Scientist: A threonine on one of the target's helices sits in the middle of the site, with several binder side chains around it. The target is PTS sugar transporter subunit IIB from Bacillota, and the binder is a nanobody.

Target: MKKIVLLCNQGLSTSVLVKNMREVVERNNLDYLVNAYSVDSAPTTAVDADVILLGPQIRYKQKEIQDLFPEKPVGIIDMAVYGMFDGKKVVIQARELMGV

Starting nanobody: QVQLQESGGGLVQAGGSLRLSCAASGYRTSDFTVGWYRQAPGKEREFVAAIRVGKPPKYADSVKGRFTISRDNAKNTVYLQMNSLKPEDTAVYYCAALDGKRYGNLYWGQGTQVTVSS

Here is the predicted structure of the unmutated complex.
């Protein structure tokens, strides 16, 4: 099971995007767990992540998060993709970052 | 029902030590990633330390060498040993626990005040 962690600048503010991603994961029989957390919790919540995706509003945190987890792929969700809640494109991005 | 309770805060002079406890009910601390966070008035909450079975502990740069996180499985408790305290360490300290095995729920305690006087 692969763990996809989304980080944002507040709690579960991205719930619609996460729901859409989970629907894509379920529909395609992917063994992924998708969760979102406030970026300030990353050192606890992203410890077991296989891929970390940042909401576009916290792009400035990318280096900080990558330094916390040098071995993990870290990406930034495109603003248009995030704003449209495009769960399929974000799952595709996660897969590309994980090399699958 | 998962519940976390911090304790061990108080007033201490600079250079002193305190030991914070995060007691858990409704889960085993060995099954969770547990972290300590702190928030000073007017500041964003910041990471302090985290512990996970099978991984080395992680620390914020500002506390490395002074703070130590540990786990006591018999007491189902995570500790934060804080040495060489500075006035800048004054904050409310929170523990947080992540259930990484099933649903990824994040649980927070109520916080314990640490005040370091100069």
């Amino acid at each position: 099971m692969k763990k996809i962690v989304l980080l944002c600048n507040q709690g579960l503010s991205t719930s619609v995007l996460v729901k859409n991603m989970r629907e894509v994961v379920e529909r395609n029989n992917l063994d992924y767990l998708v969760n979102a957390y406030s970026v300030d919790s990353a050192p606890t919540t992203a410890v077991d992540a296989d891929v970390i995706l940042l909401g576009p509003q916290i792009r400035y945190k990318q280096k900080e998060i990558q330094d916390l987890f040098p071995e993990k792929p870290v990406g930034i969700i495109d603003m248009a993709v995030y704003g449209m809640f495009d769960g399929k494109k974000v799952v595709i991005q996660a897969r590309e970052l994980m090399g699958v | 029902q998962v519940q976390l309770q911090e304790s061990g805060g108080g007033l201490v002079q600079a250079g002193g030590s305190l030991r914070l406890s995060c007691a858990a009910s409704g889960y085993r601390t060995s099954d969770f990633t547990v972290g300590w966070y702190r928030q000073a008035p007017g500041k964003e909450r910041e990471f302090v330390a985290a512990i996970r079975v099978g991984k080395p502990p992680k620390y914020a740069d500002s506390v490395k060498g002074r703070f130590t996180i540990s786990r006591d499985n018999a007491k189902n408790t995570v500790y934060l040993q804080m040495n060489s305290l500075k006035p800048e360490d004054t904050a409310v300290y929170y523990c947080a626990a992540l259930d990484g095995k099933r649903y990824g729920n994040l649980y927070w305690g109520q916080g314990t005040q640490v005040t370091v006087s100069s």

How do they meet?

Colleague: Every structure and effect here is predicted, with no binding measurements behind it. Numbering is sequential along each chain, not by an antibody scheme. That threonine is target Thr44, and the binder's framework Tyr37 hydrogen-bonds to it. The target has its own Tyr37, on a strand beside CDR3.

Scientist: The first step is Leu98→Gly with Leu106→Val, in CDR3. Both leucines rest on target Thr45, and Leu98 also on target Tyr37 and Thr44.

Colleague: By the model, this variant is far less likely to bind. No reliable pose emerges, perhaps because trimming both side chains removes too much nonpolar surface.

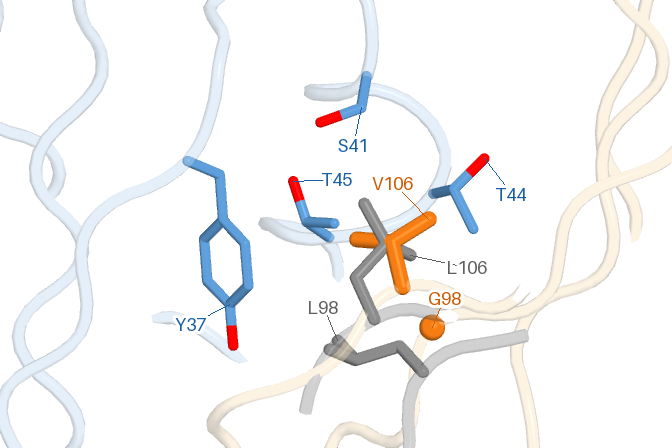
Leu98→Gly and Leu106→Val near target Tyr37, Thr44 and Thr45, with old side chains gray, new ones orange and the target blue. The close-ups each come from a single predicted structure, whose polar contacts are dashed; a bond that most other predictions lack is treated as absent in the text.

Scientist: What about Leu98→Ser alone, replacing the leucine on those same target residues?

Colleague: The predicted chance of binding hardly changes, so the starting design stays. Serine keeps the threonines and loses target Tyr37. New CDR3 contacts with target Arg22 and Asn35 may compensate.

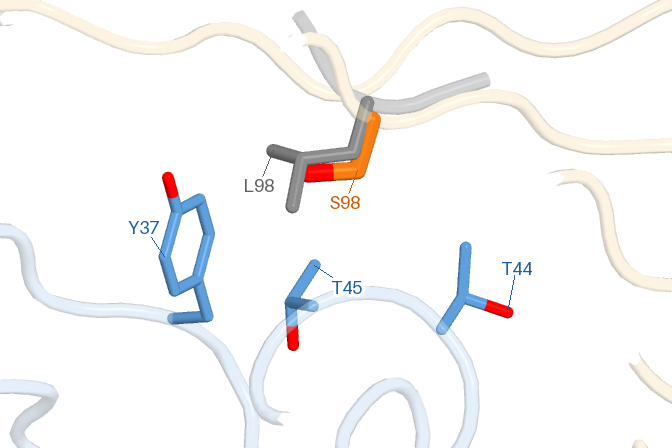
Leu98→Ser beside target Tyr37, Thr44 and Thr45.

Scientist: Next come Thr33→Val in CDR1 and Tyr103→Gln in CDR3. Thr33 lies against target Thr44 and Val47, while Tyr103 only grazes target Asn35.

Colleague: The model finds this more likely to bind, and it becomes the best design so far. Val33 keeps both contacts, and Gln103 makes a backbone hydrogen bond to target Asn35. Exchanging a hydroxyl for a methyl plausibly suits the nonpolar Val47, but either mutation could be responsible.

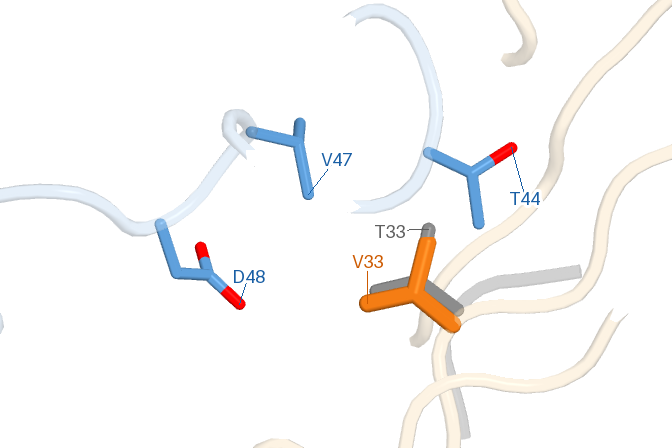
Thr33→Val beside target Thr44, Val47 and Asp48.

Scientist: On that design, take Arg52→Pro in CDR2 with Leu106→Tyr. Arg52 touches target Val47 and forms a salt bridge with Asp48; Leu106 lies on target Tyr37 and Thr45.

Colleague: Binding becomes less likely, by the model. Pro52 keeps only Val47, though binder Lys55 takes over the salt bridge. Tyr106 leaves target Tyr37 for Ser41 and Thr44, keeping Thr45. Links to target Lys3, Asn35 and Asp40 vanish, suggesting the binder sits differently.

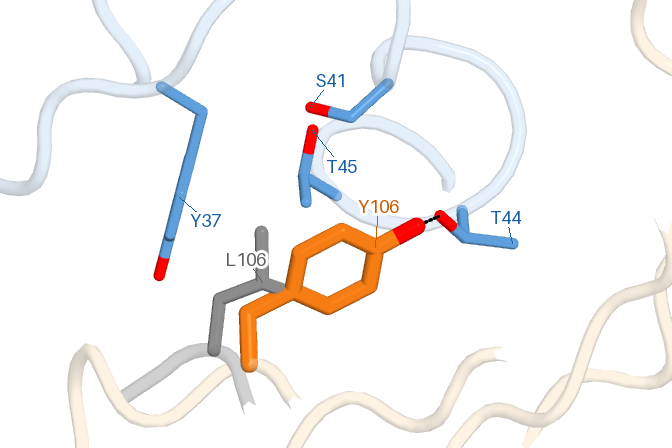
Leu106→Tyr among target Tyr37, Ser41, Thr44 and Thr45.

Scientist: And Ala96→Asn, early in CDR3? The alanine scarcely reaches target Thr44.

Colleague: That one is far more likely to bind, by the model, and is now the best design so far. Asn96 presses against Thr44 and hydrogen-bonds to it. The credit belongs to this single mutation, presumably because the longer, polar side chain spans a gap and gives the threonine a partner.

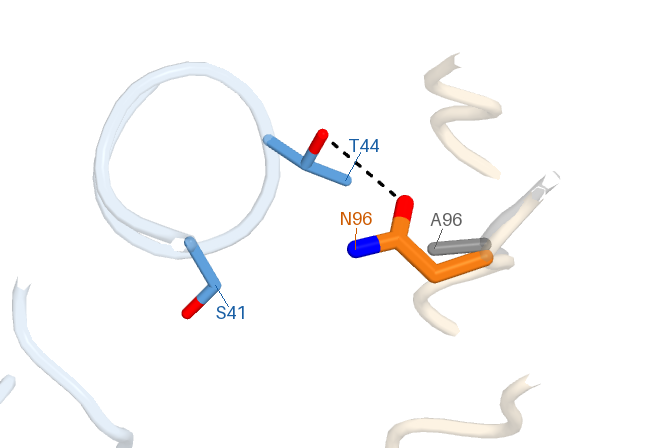
Ala96→Asn near target Ser41 and Thr44.

Scientist: Suppose we add Leu98→Ser and Leu106→Asn. Both leucines cover target Tyr37 and Thr45, and Leu98 reaches Thr44.

Colleague: The model makes binding much less likely. Asn106 retains its neighbors, but Ser98 holds only Thr45, and binder Asn96 no longer nestles against Thr44. Serine was tolerated earlier, so losing both leucines may be the trouble, although the surrounding design has changed too.

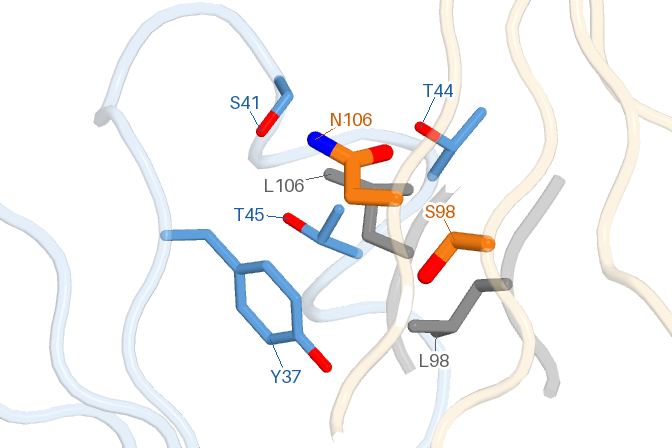
Leu98→Ser and Leu106→Asn near target Tyr37, Ser41, Thr44 and Thr45.

Scientist: How about Arg52→Gln with Gly100→Ile? Arg52 pairs with target Asp48, touches Val47 and hydrogen-bonds to its backbone. Gly100's backbone bonds to target Lys3.

Colleague: This pair is predicted to be far less likely to bind. Gln52 merely brushes Val47 and Asp48, while Ile100 keeps the backbone bond and leans on Asp48. That carboxylate exchanges a charged partner for a greasy neighbor, which could be costly.

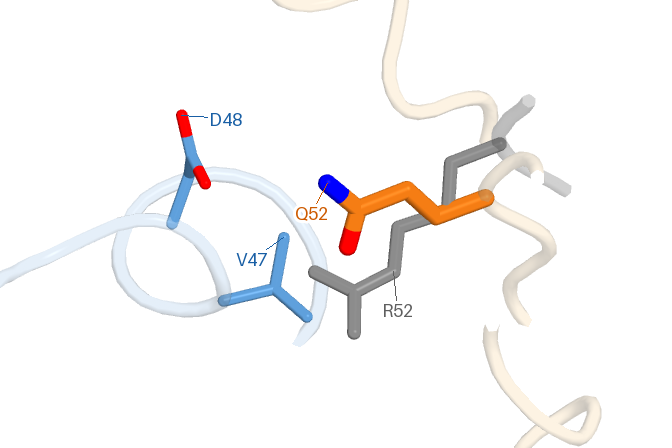
Arg52→Gln beside target Val47 and Asp48.

Scientist: Then Lys58→Ile, in CDR2, where the lysine skims target Val47, Leu68 and Phe69?

Colleague: It is less likely to bind, by the model. Isoleucine only grazes Leu68, and binder Arg52 loses its hydrogen bond to Val47. Such faint contacts don't explain the decline well.

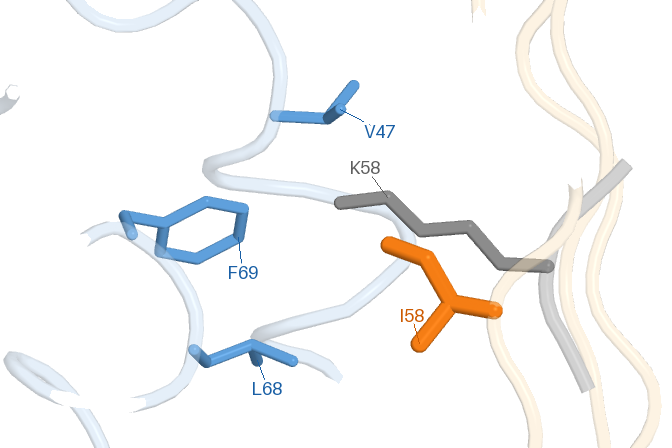
Lys58→Ile near target Val47, Leu68 and Phe69.

Scientist: What does Leu98→Thr do? The leucine spans target Tyr37, Thr44 and Thr45.

Colleague: It lowers the modelled likelihood of binding. Threonine touches only Thr45, and CDR2's contacts rearrange. The lost coverage probably matters, since the tolerated serine held both threonines and came with new CDR3 contacts.

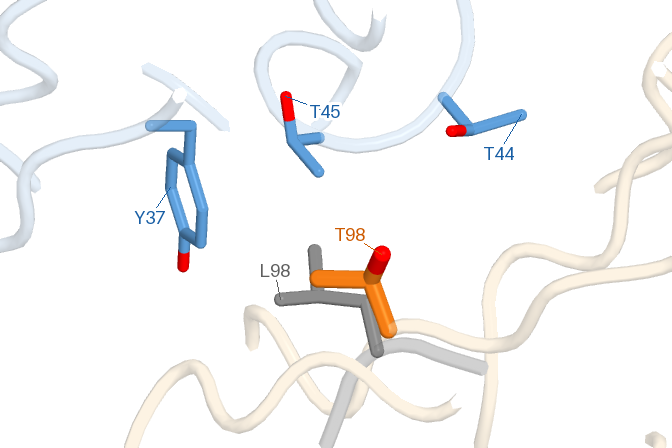
Leu98→Thr beside target Tyr37, Thr44 and Thr45.

Scientist: Consider Val33→Asn and Gly35→Val in CDR1. Val33 sits on target Thr44 and Val47, and Gly35 just reaches Thr44.

Colleague: By the model, binding is far less likely, and the pose is too uncertain to read. An amide may suit Val47 poorly, or valine may crowd Thr44.

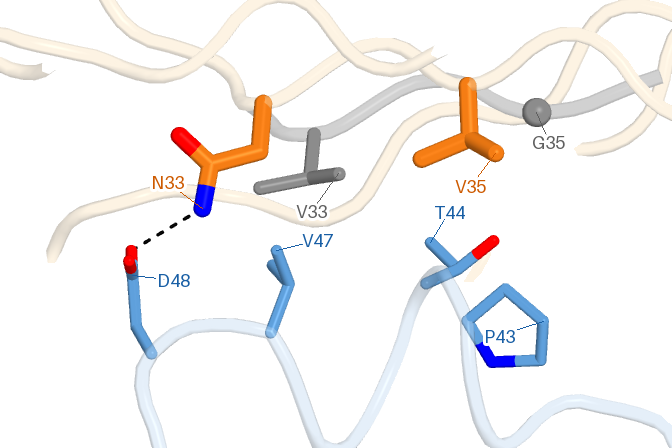
Val33→Asn and Gly35→Val near target Pro43, Thr44, Val47 and Asp48.

Scientist: Now Thr29→Ile with Leu98→Arg. Thr29, in CDR1, has no lasting target contact; Leu98 has target Tyr37, Thr44 and Thr45.

Colleague: The predicted chance of binding drops sharply. Ile29 also stays clear of the target. Arg98 gives up Thr44 and forms a salt bridge with target Asp48, but binder Arg52 loses its own. The new charge also lies near target Lys3, so repulsion may contribute.

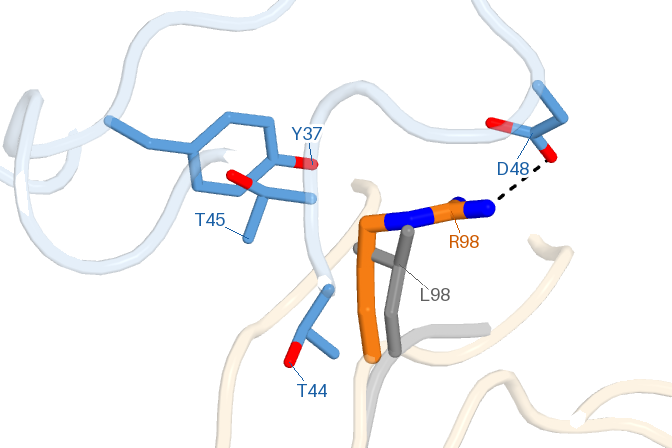
Leu98→Arg among target Tyr37, Thr44, Thr45 and Asp48.

Scientist: And Leu98→Arg with Leu106→Pro, replacing both leucines over target Tyr37 and Thr45?

Colleague: That is far less likely to bind, by the model, with no dependable pose. The leucine cover is gone, and proline may also distort CDR3.

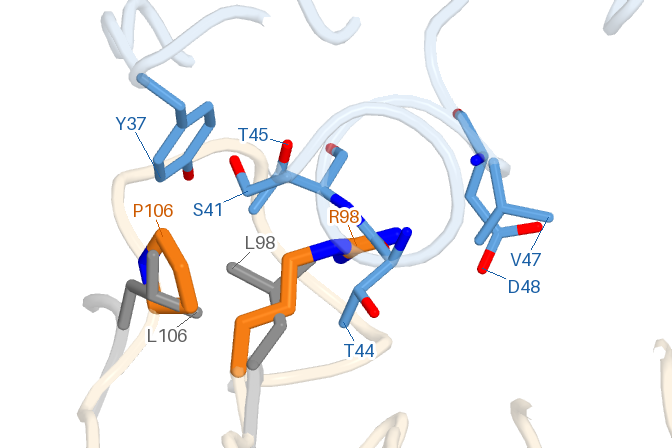
Leu98→Arg and Leu106→Pro, laid onto the earlier pose near target Tyr37, Thr44, Thr45 and Asp48.

Scientist: Take Gly35→Pro with Leu106→Lys. The glycine is at the fringe of target Thr44, and the leucine rests on target Tyr37 and Thr45.

Colleague: The model rates it much less likely to bind and settles on no clear arrangement. Proline could disturb the nanobody's strand, or lysine could bring charge into a spot that favors nonpolar contact.

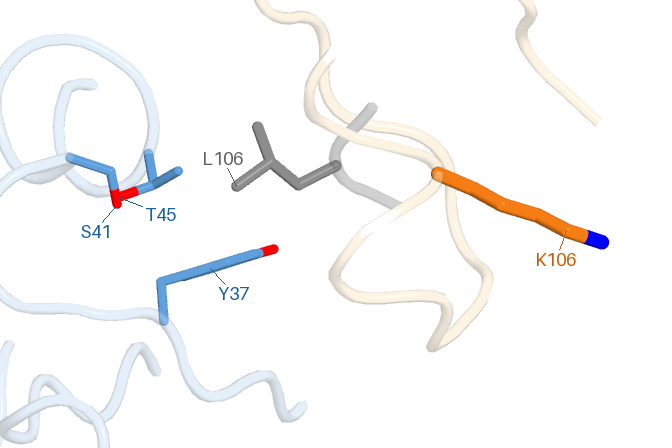
Leu106→Lys, laid onto the earlier pose near target Tyr37, Ser41 and Thr45.

Scientist: What of Val33→Pro with Asn96→Phe? Both touch target Thr44, Asn96 with a hydrogen bond, and Val33 also touches Val47.

Colleague: Predicted binding becomes far less likely, and no trustworthy pose appears. Phenylalanine is bulky and cannot replace that hydrogen bond, while proline constrains the backbone. Either might be enough.

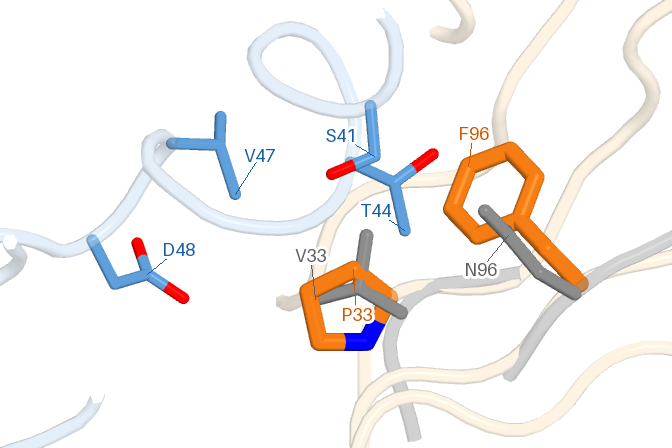
Val33→Pro and Asn96→Phe, laid onto the earlier pose near target Ser41, Thr44, Val47 and Asp48.

Scientist: And Val33→Asp by itself, where valine meets target Thr44 and Val47?

Colleague: This mutation alone leaves the design far less likely to bind, by the model, with no convincing pose. A carboxylate there would probably shed water against Val47 while facing the like charge of target Asp48.

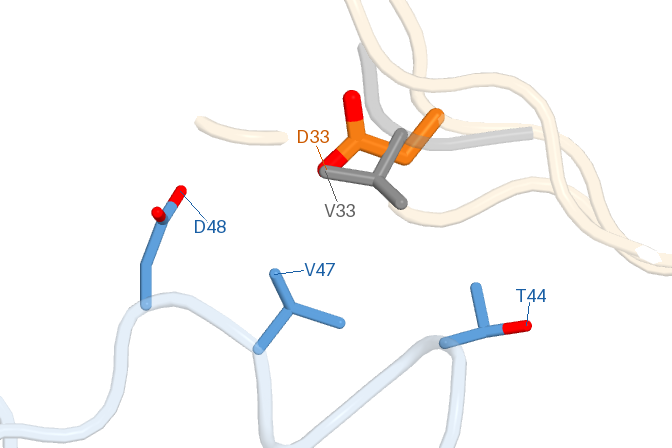
Val33→Asp near target Thr44, Val47 and Asp48.

Scientist: Here is Arg52→Gln with Gln103→Asn. Arg52 engages target Val47 and Asp48, and Gln103 has a backbone hydrogen bond to target Asn35.

Colleague: By the model, this is more likely to bind, making it the best design so far. Gln52 hydrogen-bonds to Asp48, binder Lys55 supplies the salt bridge, and Asn103 keeps the backbone bond, although binder Asn96 and Leu98 ease away from Thr44. Neither mutation is isolated, but arginine is evidently dispensable. The earlier loss with Gln52 may reflect Ile100, or Asp48 lacking a replacement partner.

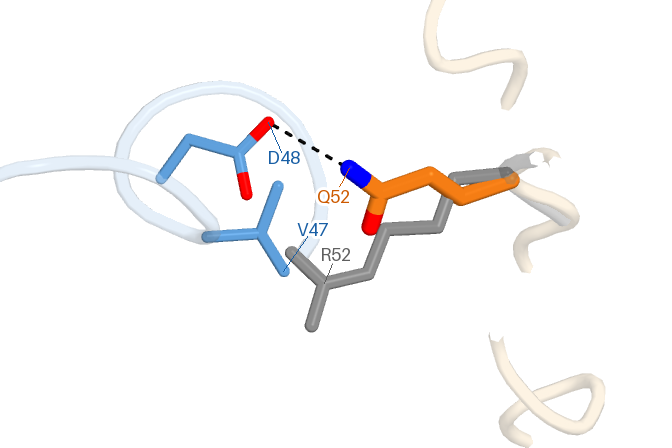
Arg52→Gln beside target Val47 and Asp48.

Scientist: From there, what about Lys55→Arg with Gly104→Ala? Lys55 pairs with target Asp48, and Gly104's backbone bonds to target Tyr37.

Colleague: The modelled likelihood of binding falls steeply. Both interactions survive, but binder Asn103 loses its bond to target Asn35, and the binder's Tyr37 no longer lies snugly on Thr44. The added methyl might shift CDR3 along the target's strand, though arginine could also be responsible.

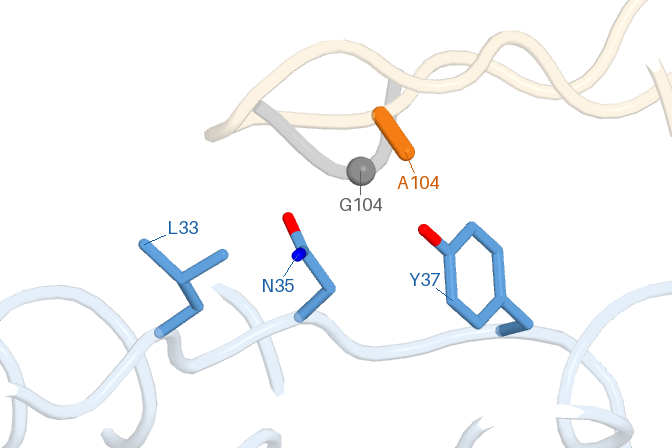
Gly104→Ala beside target Leu33, Asn35 and Tyr37.

Scientist: And Lys55→Arg with Lys101→Phe? Lys55 has that salt bridge to target Asp48, while Lys101 lightly touches target Met1 and Lys3.

Colleague: It is far less likely to bind, by the model. Arg55 keeps the bridge, Phe101 makes only glancing contacts, and binder Asn96 and Leu98 close in on Thr44, so the contacts don't explain the loss. Arg55 is common to both of these steps, which makes it a suspect without proving anything.

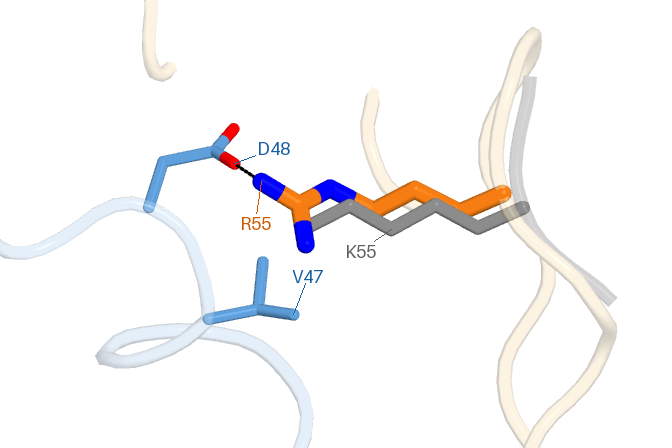
Lys55→Arg beside target Val47 and Asp48.

Scientist: Which design comes out best overall?

Colleague: The one carrying Thr33→Val, Arg52→Gln, Ala96→Asn and Tyr103→Asn, the last by way of glutamine. By the model, it is far more likely to bind than the starting design, and its interface is predicted with confidence.

Final nanobody: QVQLQESGGGLVQAGGSLRLSCAASGYRTSDFVVGWYRQAPGKEREFVAAIQVGKPPKYADSVKGRFTISRDNAKNTVYLQMNSLKPEDTAVYYCNALDGKRNGNLYWGQGTQVTVSS

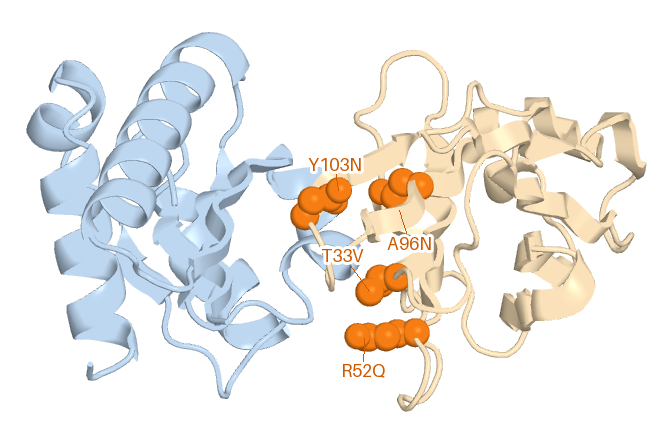
The whole final complex, with the target pale blue, the binder pale orange and side chains that differ from the start as orange spheres.

Scientist: So what does this target want from a binder?

Colleague: The predictions favor close, uncharged partners around target Thr44. Binder Asn96 hydrogen-bonds to it and gives the clearest gain, alongside framework Tyr37 and a compact, nonpolar Val33 that also covers target Val47. Framework Phe47 on target Pro43 and Arg45 paired with target Asp40 add support, though neither is varied.

Leucines at binder positions 98 and 106 suit target Tyr37 and Thr45. Target Asp48 is served by a hydrogen bond from Gln52 and a salt bridge from Lys55. Binder Gly100, Asn103 and Gly104 make backbone hydrogen bonds to target Lys3, Asn35 and Tyr37, so loop shape probably matters there.

The predictions argue against a negative charge at binder position 33 and against replacing both leucines together. With less certainty, since these mutations come only in pairs, they also disfavor prolines at the interface, larger residues in place of glycines 35, 100 and 104, phenylalanine at 96, and arginine at 55 or 98.